The target is the ribosomal processing cysteine protease Prp from Eubacteriales.

Target sequence: MIRVTIMQDSLGEPVGFVTEGHAEYAEAGRDIICAAVSVLVLNAVNSVEQFTEDGFQAEQEQESGKIRFHFTEEPSVSGRLLIRSMILGLEQIQEEYGTDYLRLQFEEV

Starting binder: GGGSAGLLILLKLFAAAAAADGNEEIAEEFLDLIEEFLENDDDDDDIEEIEEPFAELAAEYAAIQRRRFDEVNRRRLERRRRRRRRRRRS

Predicted starting complex, target first:
Amino acid sequence: MIRVTIMQDSLGEPVGFVTEGHAEYAEAGRDIICAAVSVLVLNAVNSVEQFTEDGFQAEQEQESGKIRFHFTEEPSVSGRLLIRSMILGLEQIQEEYGTDYLRLQFEEV
Amino acid sequence: GGGSAGLLILLKLFAAAAAADGNEEIAEEFLDLIEEFLENDDDDDDIEEIEEPFAELAAEYAAIQRRRFDEVNRRRLERRRRRRRRRRRS
């Protein structure tokens, strides 16, 4: 199971996320759910960097593949939209494959 | 779950991601797999024949995105170090 925790502000807007775990849908290196989650997450972070001026920190742990991301200042409309677009894609995967492989959680910070 | 409908959703996500990233050749490869999928989705054996090349292409594209993430993050840390040095001169 992959767990994606979305951190929200008091207005319900996403301000960061953490991904962790493995889907275990198939063998490592052949797991299309793991690959899909990775691509959605990496594309979102790369798009925030390329298309916005928003401040953020992001890291990936090499052994676990865990990714952490958070805005370091108030995110722009575009930055929020890019993260919301990532969440939409993740929700579609969770809906189609079930929570045995991918589970989204939302936490207020 | 995750039968033929799930595979199509993933294929579409990858094609869209590659196209948005400007990787038109990789996006076309995912679109070719979508076309094959839509022609032959009546059998579990047909699904397996799409899923195997999809898994290979997906892993290749994810590796490209991971390398880009690492390079972008490295450049971002270097820019922050340069900005901190300029502010400290005051």
């Amino acid at each position: 199971m992959i767990r994606v925790t979305i951190m929200q502000d008091s207005l319900g807007e996403p301000v960061g996320f953490v991904t962790e775990g493995h889907a275990e849908y198939a063998e490592a290196g052949r797991d299309i759910i793991c690959a899909a989650v990775s691509v959605l997450v990496l594309n979102a972070v790369n798009s925030v960097e390329q298309f916005t001026e928003d401040g953020f920190q992001a890291e990936q742990e090499q052994e676990s593949g865990k990714i952490r991301f958070h805005f370091t200042e108030e995110p722009s409309v575009s930055g929020r939209l890019l993260i919301r677009s990532m969440i939409l894609g993740l929700e579609q995967i969770q809906e189609e494959y079930g929570t045995d492989y991918l589970r989204l959680q939302f936490e207020e910070v | 779950g995750g039968g033929s409908a799930g595979l199509l959703i993933l294929l579409k996500l990858f094609a869209a991601a590659a196209a948005a990233d400007g990787n038109e050749e990789i996006a076309e490869e995912f679109l070719d797999l979508i076309e094959e999928f839509l022609e032959n989705d009546d059998d579990d054996d047909d699904i397996e024949e799409i899923e195997e090349p999809f898994a290979e292409l997906a892993a290749e594209y994810a590796a490209i995105q991971r390398r880009r993430f690492d390079e972008v993050n490295r450049r971002r840390l270097e820019r922050r170090r340069r900005r901190r040095r300029r502010r400290r001169r005051s």

All structures and effects on binding described here are computed predictions, not measurements.

The first candidate combines L10A, Y61F and F69M. In the starting binder, Leu10 rests against the target's Ile32, Ile93 and Tyr97, Tyr61 against Val39, and Phe69 against Leu42, Val45, Ala58 and Glu59. Predicted affinity falls sharply, and the substitutions are dropped. The binder cannot be placed reliably. Lost hydrophobic contact is a plausible cause, but no single change can be blamed.

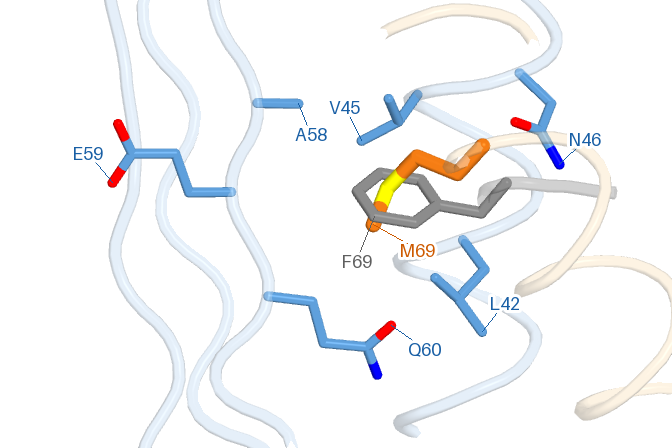
F69M (old side chain gray, new one orange) with target residues in blue, including Leu42, Val45 and Ala58. Each close-up shows one of several predicted models, with close polar atoms joined by dashes; a bond that most other predictions lack is treated as absent in the text.

I9L alters a binder residue that lies against the target's Glu96. The candidate ranks better and becomes the parent sequence, the base for further substitutions. Leu9 keeps that contact and adds target Gln92 and Ile93, although binder Gln65 loses its hydrogen bond to Asn46. Branching farther from the backbone probably lets leucine cover more of this target helix.

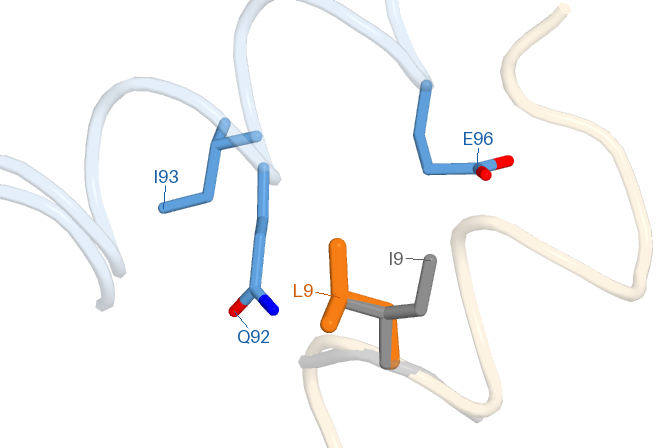
I9L with target Gln92, Ile93 and Glu96.

Next comes L13W, where the binder's leucine touches target Ile93. The modelled interaction gets weaker, so leucine stays. Trp13 meets target Leu40 and Gly89 instead, and binder Leu9 also loses Ile93. The large ring may disturb packing enough to outweigh hydrogen bonds gained elsewhere.

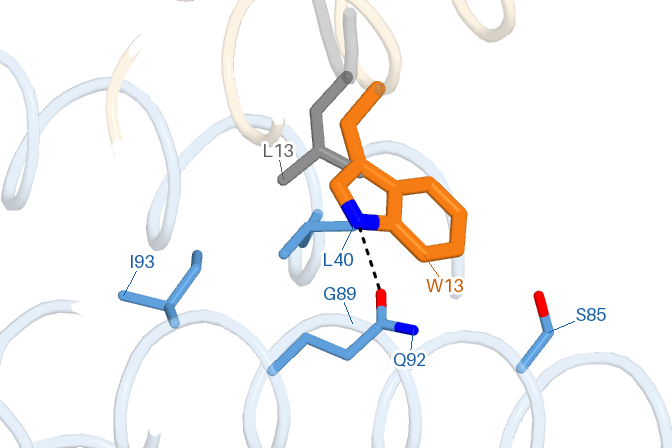
L13W with target Leu40, Gly89 and Ile93.

R79N replaces a binder arginine that forms a salt bridge with target Glu49. The substitution is predicted to be neutral and is not kept. Asn79 finds no lasting partner, while binder Leu13 and Ala62 pick up target Leu40 and Ala35. The bridge may be worth little, or the new packing may compensate.

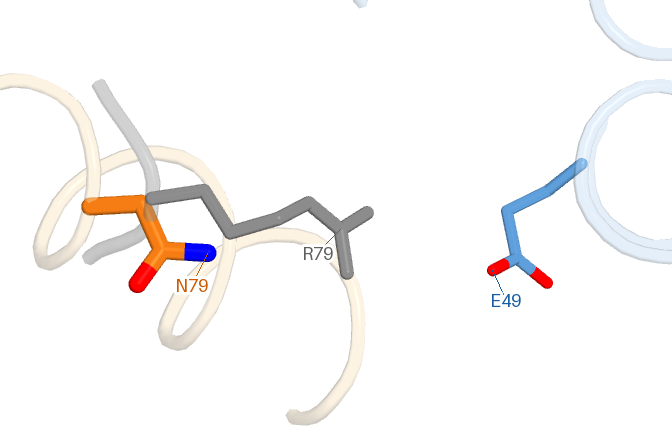
R79N with target Glu49.

F69Q changes the binder ring that spans target Leu42, Val45, Ala58, Glu59 and Gln60. This candidate ranks far worse and is discarded. Gln69 only grazes Leu42, Val45 and Asn46, and binder Gly2 loses its backbone hydrogen bond to Glu96. A flexible, polar amide apparently cannot replace the ring between the target's helix and strand.

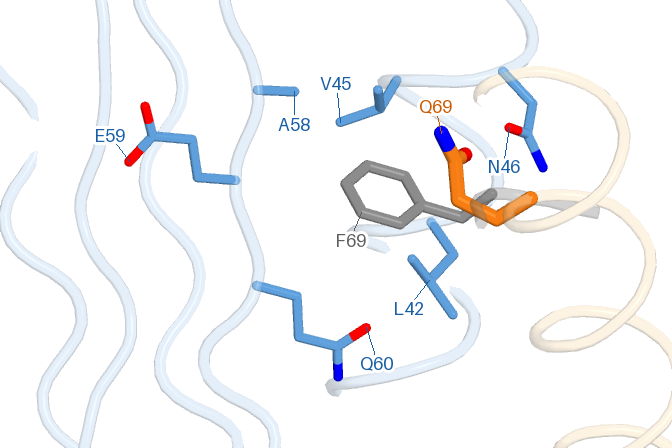
F69Q with target Leu42, Val45, Ala58 and Gln60.

G6H, L7F and A62W are tried together. Binder Gly6 and Leu7 hydrogen-bond through their backbones to target Tyr97, while Ala62 brushes Ala35, Val39 and Leu42. The set is predicted to be strongly deleterious and is rejected. No dependable binding arrangement emerges. All three add bulk, so crowding is possible, though its source is unresolved.

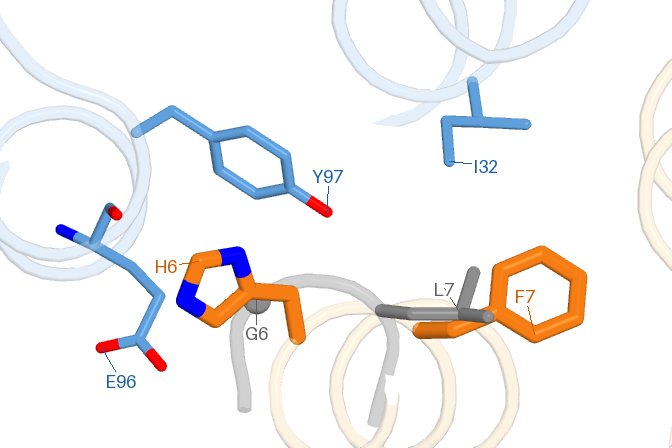
G6H and L7F with target Ile32, Glu96 and Tyr97.

In F14V, the outgoing binder phenylalanine covers target Ala35, Ala36 and Val39. Predicted affinity holds about level, and the parent sequence stands. Val14 retains Ala36 and Val39, while binder Leu10 gains Ala36 and Leu13 gains Leu40. Neighbouring side chains seem to make up for the missing ring.

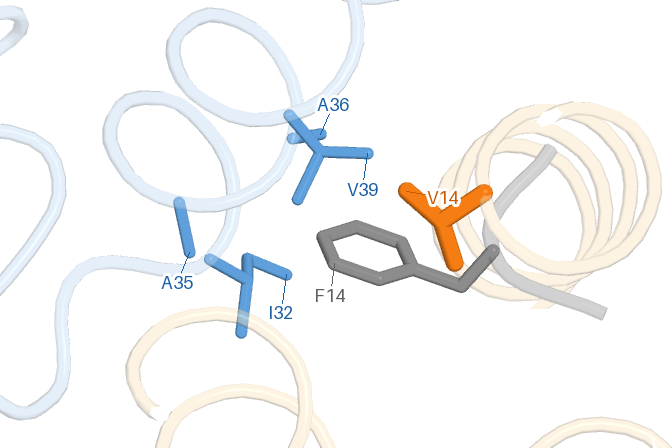
F14V with target Ala35, Ala36 and Val39.

A17V enlarges a binder alanine that only just reaches target Val39. Predicted affinity rises, and the substitution is carried forward. Val17 sits against both Val39 and Asn43, and binder Gln65 regains its hydrogen bond to target Asn46. The two extra methyl groups likely fill space that alanine leaves open.

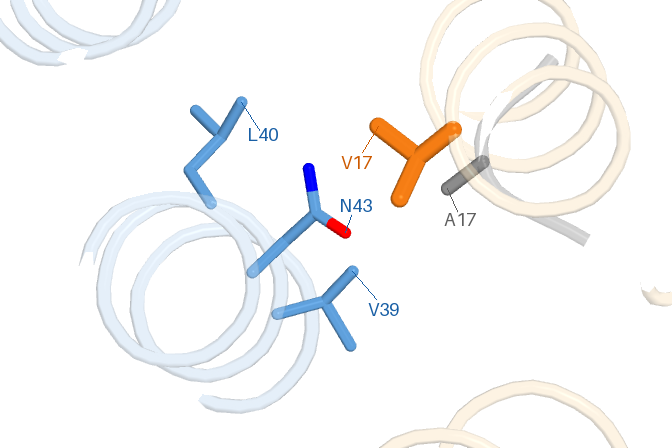
A17V with target Val39, Leu40 and Asn43.

Another candidate pairs L10I with A62W. Binder Leu10 contacts target Ile32, Ile93 and Tyr97, and Ala62 skims Ala35, Val39 and Leu42. The modelled interaction gets much weaker, and neither change is kept. Ile10 trades Ile93 for Ala36, and Trp62 presses on Val39 and Leu42, while binder Val17 loses Val39. Tryptophan may be too large here, as both candidates containing it fare badly, but it is not tested alone.

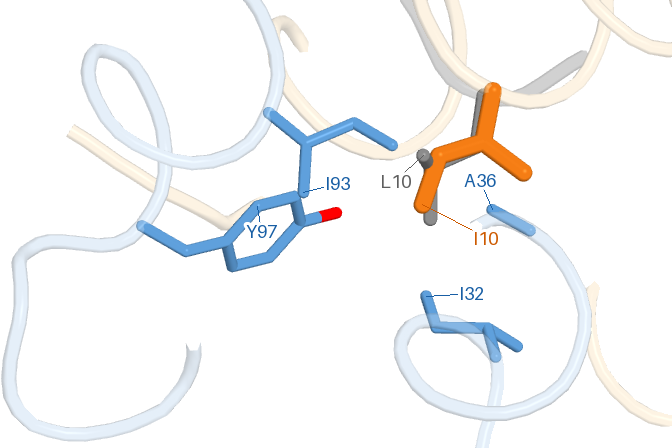
L10I with target Ile32, Ala36, Ile93 and Tyr97.

A55R acts on a binder alanine lying against target Arg30. It is predicted to be harmful and is set aside. Arg55 hydrogen-bonds to the Arg30 backbone and touches Ile32, but brings two positive charges together. Binder Glu51 loses Ile32, Leu7 its hydrogen bond to Tyr97, and Arg76 its salt bridge to Glu49. Both bulk and repulsion could contribute.

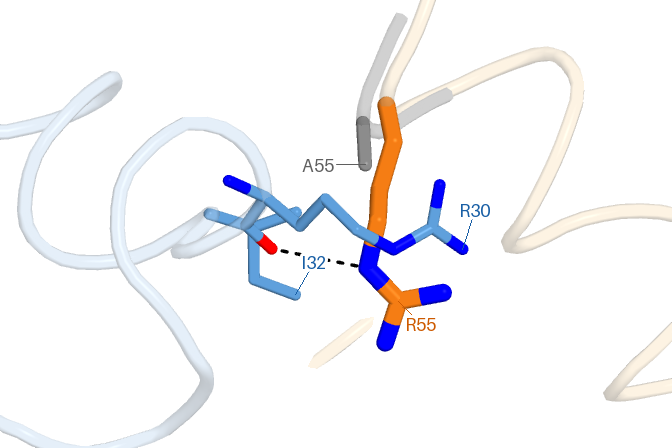
A55R with target Arg30 and Ile32.

G2V, A5E and F69W follow as a set. Binder Gly2 shares a backbone hydrogen bond with target Glu96, which Ala5 scarcely touches. Phe69 occupies its patch from Leu42 to Gln60 and bonds to Asn46 through its backbone. Predicted affinity falls steeply, leaving the parent sequence in place. Val2 rests on target Tyr97, Glu5 puts a negative charge near Glu96, and Trp69 keeps the packing without the hydrogen bond. The binder's Gln65 hydrogen bond and Arg76 salt bridge also disappear. The three effects cannot be separated.

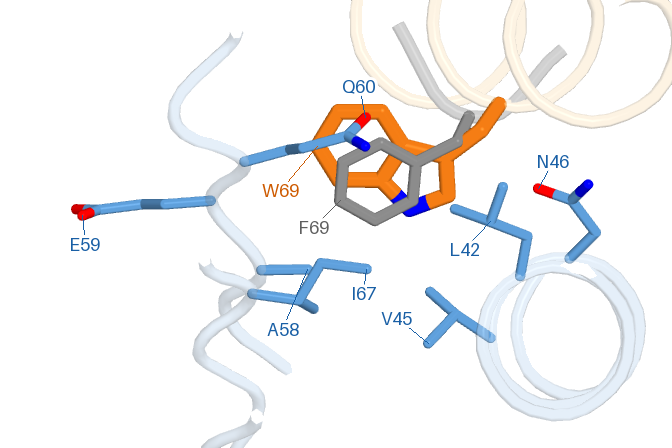
F69W with target Leu42, Val45, Asn46 and Gln60.

A55W returns to the binder alanine beside target Arg30. The candidate ranks worse, so alanine remains. Trp55 spreads over target Gly29, Arg30, Asp31, Ile32 and Ala35, yet binder Glu51 again loses Ile32 and Leu7 its bond to Tyr97. Since charged and uncharged replacements cause these same losses, size is the likelier shared problem.

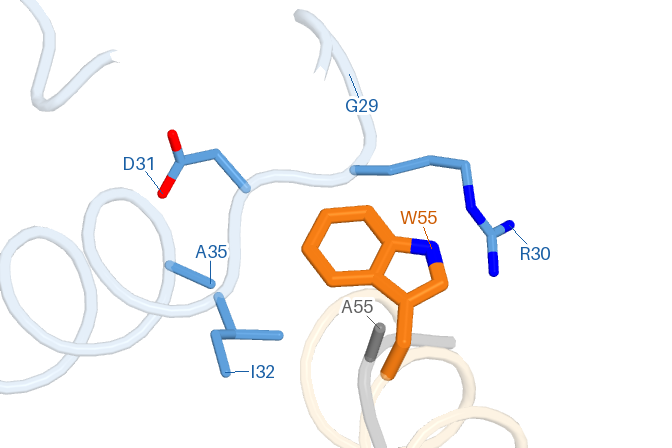
A55W with target Gly29, Arg30, Asp31, Ile32 and Ala35.

A5R and N73L alter two light binder contacts, Ala5 with target Glu96 and Asn73 with Ala58 and Glu59. The modelled interaction gets stronger, and both enter the parent sequence. Arg5 forms a salt bridge with Glu96, and Leu73 takes over Ala58 and Glu59 from binder Phe69. Binder Val72 gains Phe56, and Arg75 pairs with Glu49. Charge pairing, nonpolar cover of the strand, or both may be responsible.

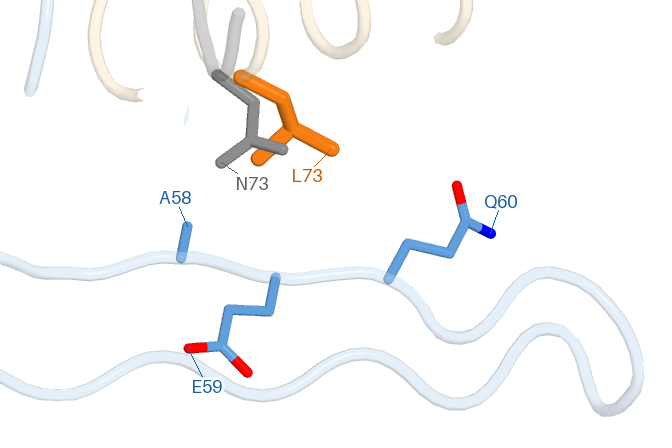
N73L with target Ala58, Glu59 and Gln60.

The next candidate carries L13V, E52W and R66Q. Binder Leu13 touches target Leu40 and Ile93, Glu52 grazes Arg30, and Arg66 lies on Leu42 and hydrogen-bonds to Gln60. Together they are predicted to be harmless, with no gain, and are not adopted. Val13 keeps only Leu40, Trp52 leans on Arg30, and Gln66 preserves both of arginine's contacts. Gains and losses may cancel.

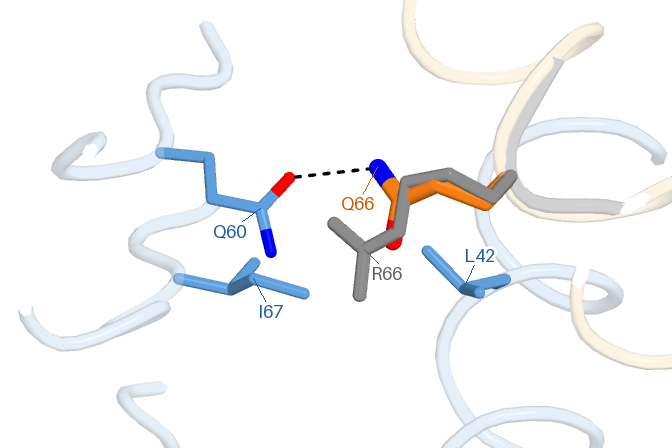
R66Q with target Leu42, Gln60 and Ile67.

G2P replaces the binder glycine whose backbone bonds to that of target Glu96. The candidate ranks about the same, and glycine stays. Proline, which lacks a backbone NH, makes only faint contact, while binder Arg5 settles against Glu96. That hydrogen bond appears dispensable in this setting.

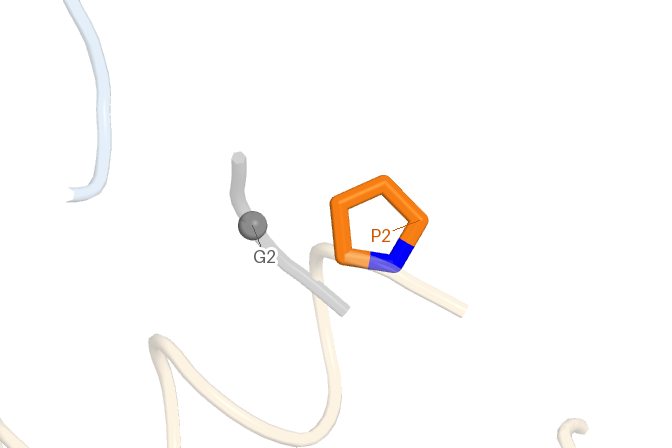
G2P, with the old binder laid onto the new pose and no target residue near enough to draw.

N23D, D46A and R66Q are then combined. Binder Asn23 and Asp46 have no persistent target partners, while Arg66 contacts Leu42 and Gln60. The trio is predicted to be beneficial and is kept. Asp23 and Ala46 still make no regular contact, and Gln66 mirrors arginine. Elsewhere, binder Asp21 replaces Gln65 in hydrogen-bonding to target Asn43, Ala62 gains Ala35, Gln65 gains Val39, and Ala55 leaves Arg30. The substituted residues' own contacts do not explain the gain.

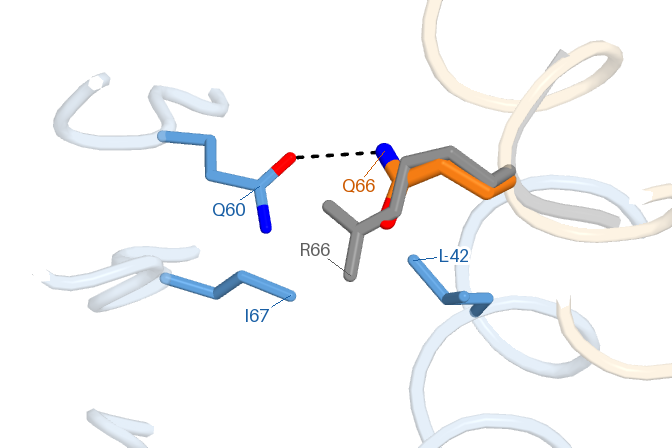
R66Q with target Leu42, Gln60 and Ile67.

The best design carries A5R, I9L, A17V, N23D, D46A, R66Q and N73L. It ranks far better than the start, and its interface is predicted with confidence.

Final binder: GGGSRGLLLLLKLFAAVAAADGDEEIAEEFLDLIEEFLENDDDDDAIEEIEEPFAELAAEYAAIQQRRFDEVLRRRLERRRRRRRRRRRS

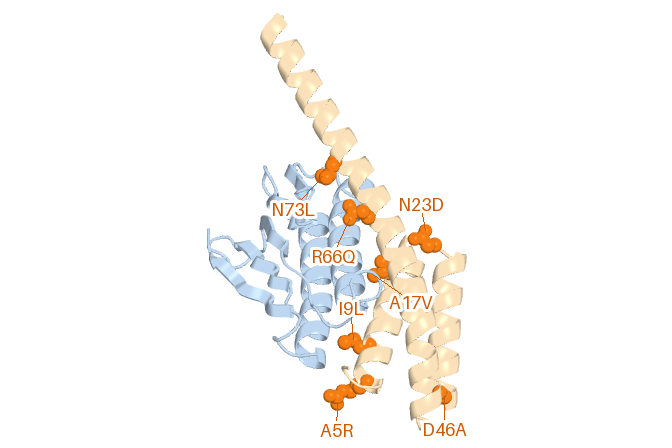
The final complex, with the target pale blue, the binder pale orange and side chains that differ from the start as orange spheres.

The predictions favor a binder that lays two helices on this target. On the binder's first helix, they favor medium-sized nonpolar side chains: Leu9 against target Gln92 and Glu96, Leu13 against Ile93, and Val17 against Val39 and Asn43. Leu10, on target Ile32, Ile93 and Tyr97, looks worth keeping, although it is changed only in combinations. Binder position 14 accepts phenylalanine or valine.

On the binder's third helix, the predictions favor Phe69 over target Leu42 and Val45, with Gln65 hydrogen-bonding to Asn46 and Arg76 pairing with Glu49. Arginine or glutamine at binder position 66 can bond to target Gln60. Binder Arg5 opposite Glu96 and Leu73 on the target's strand are supported as a pair.

The predictions disfavor glutamine at binder position 69, tryptophan at 13, bulky side chains at 55 and, less certainly, tryptophan at 62. Modest additions that fill a gap fare better than large ones that gain contacts at their neighbours' expense.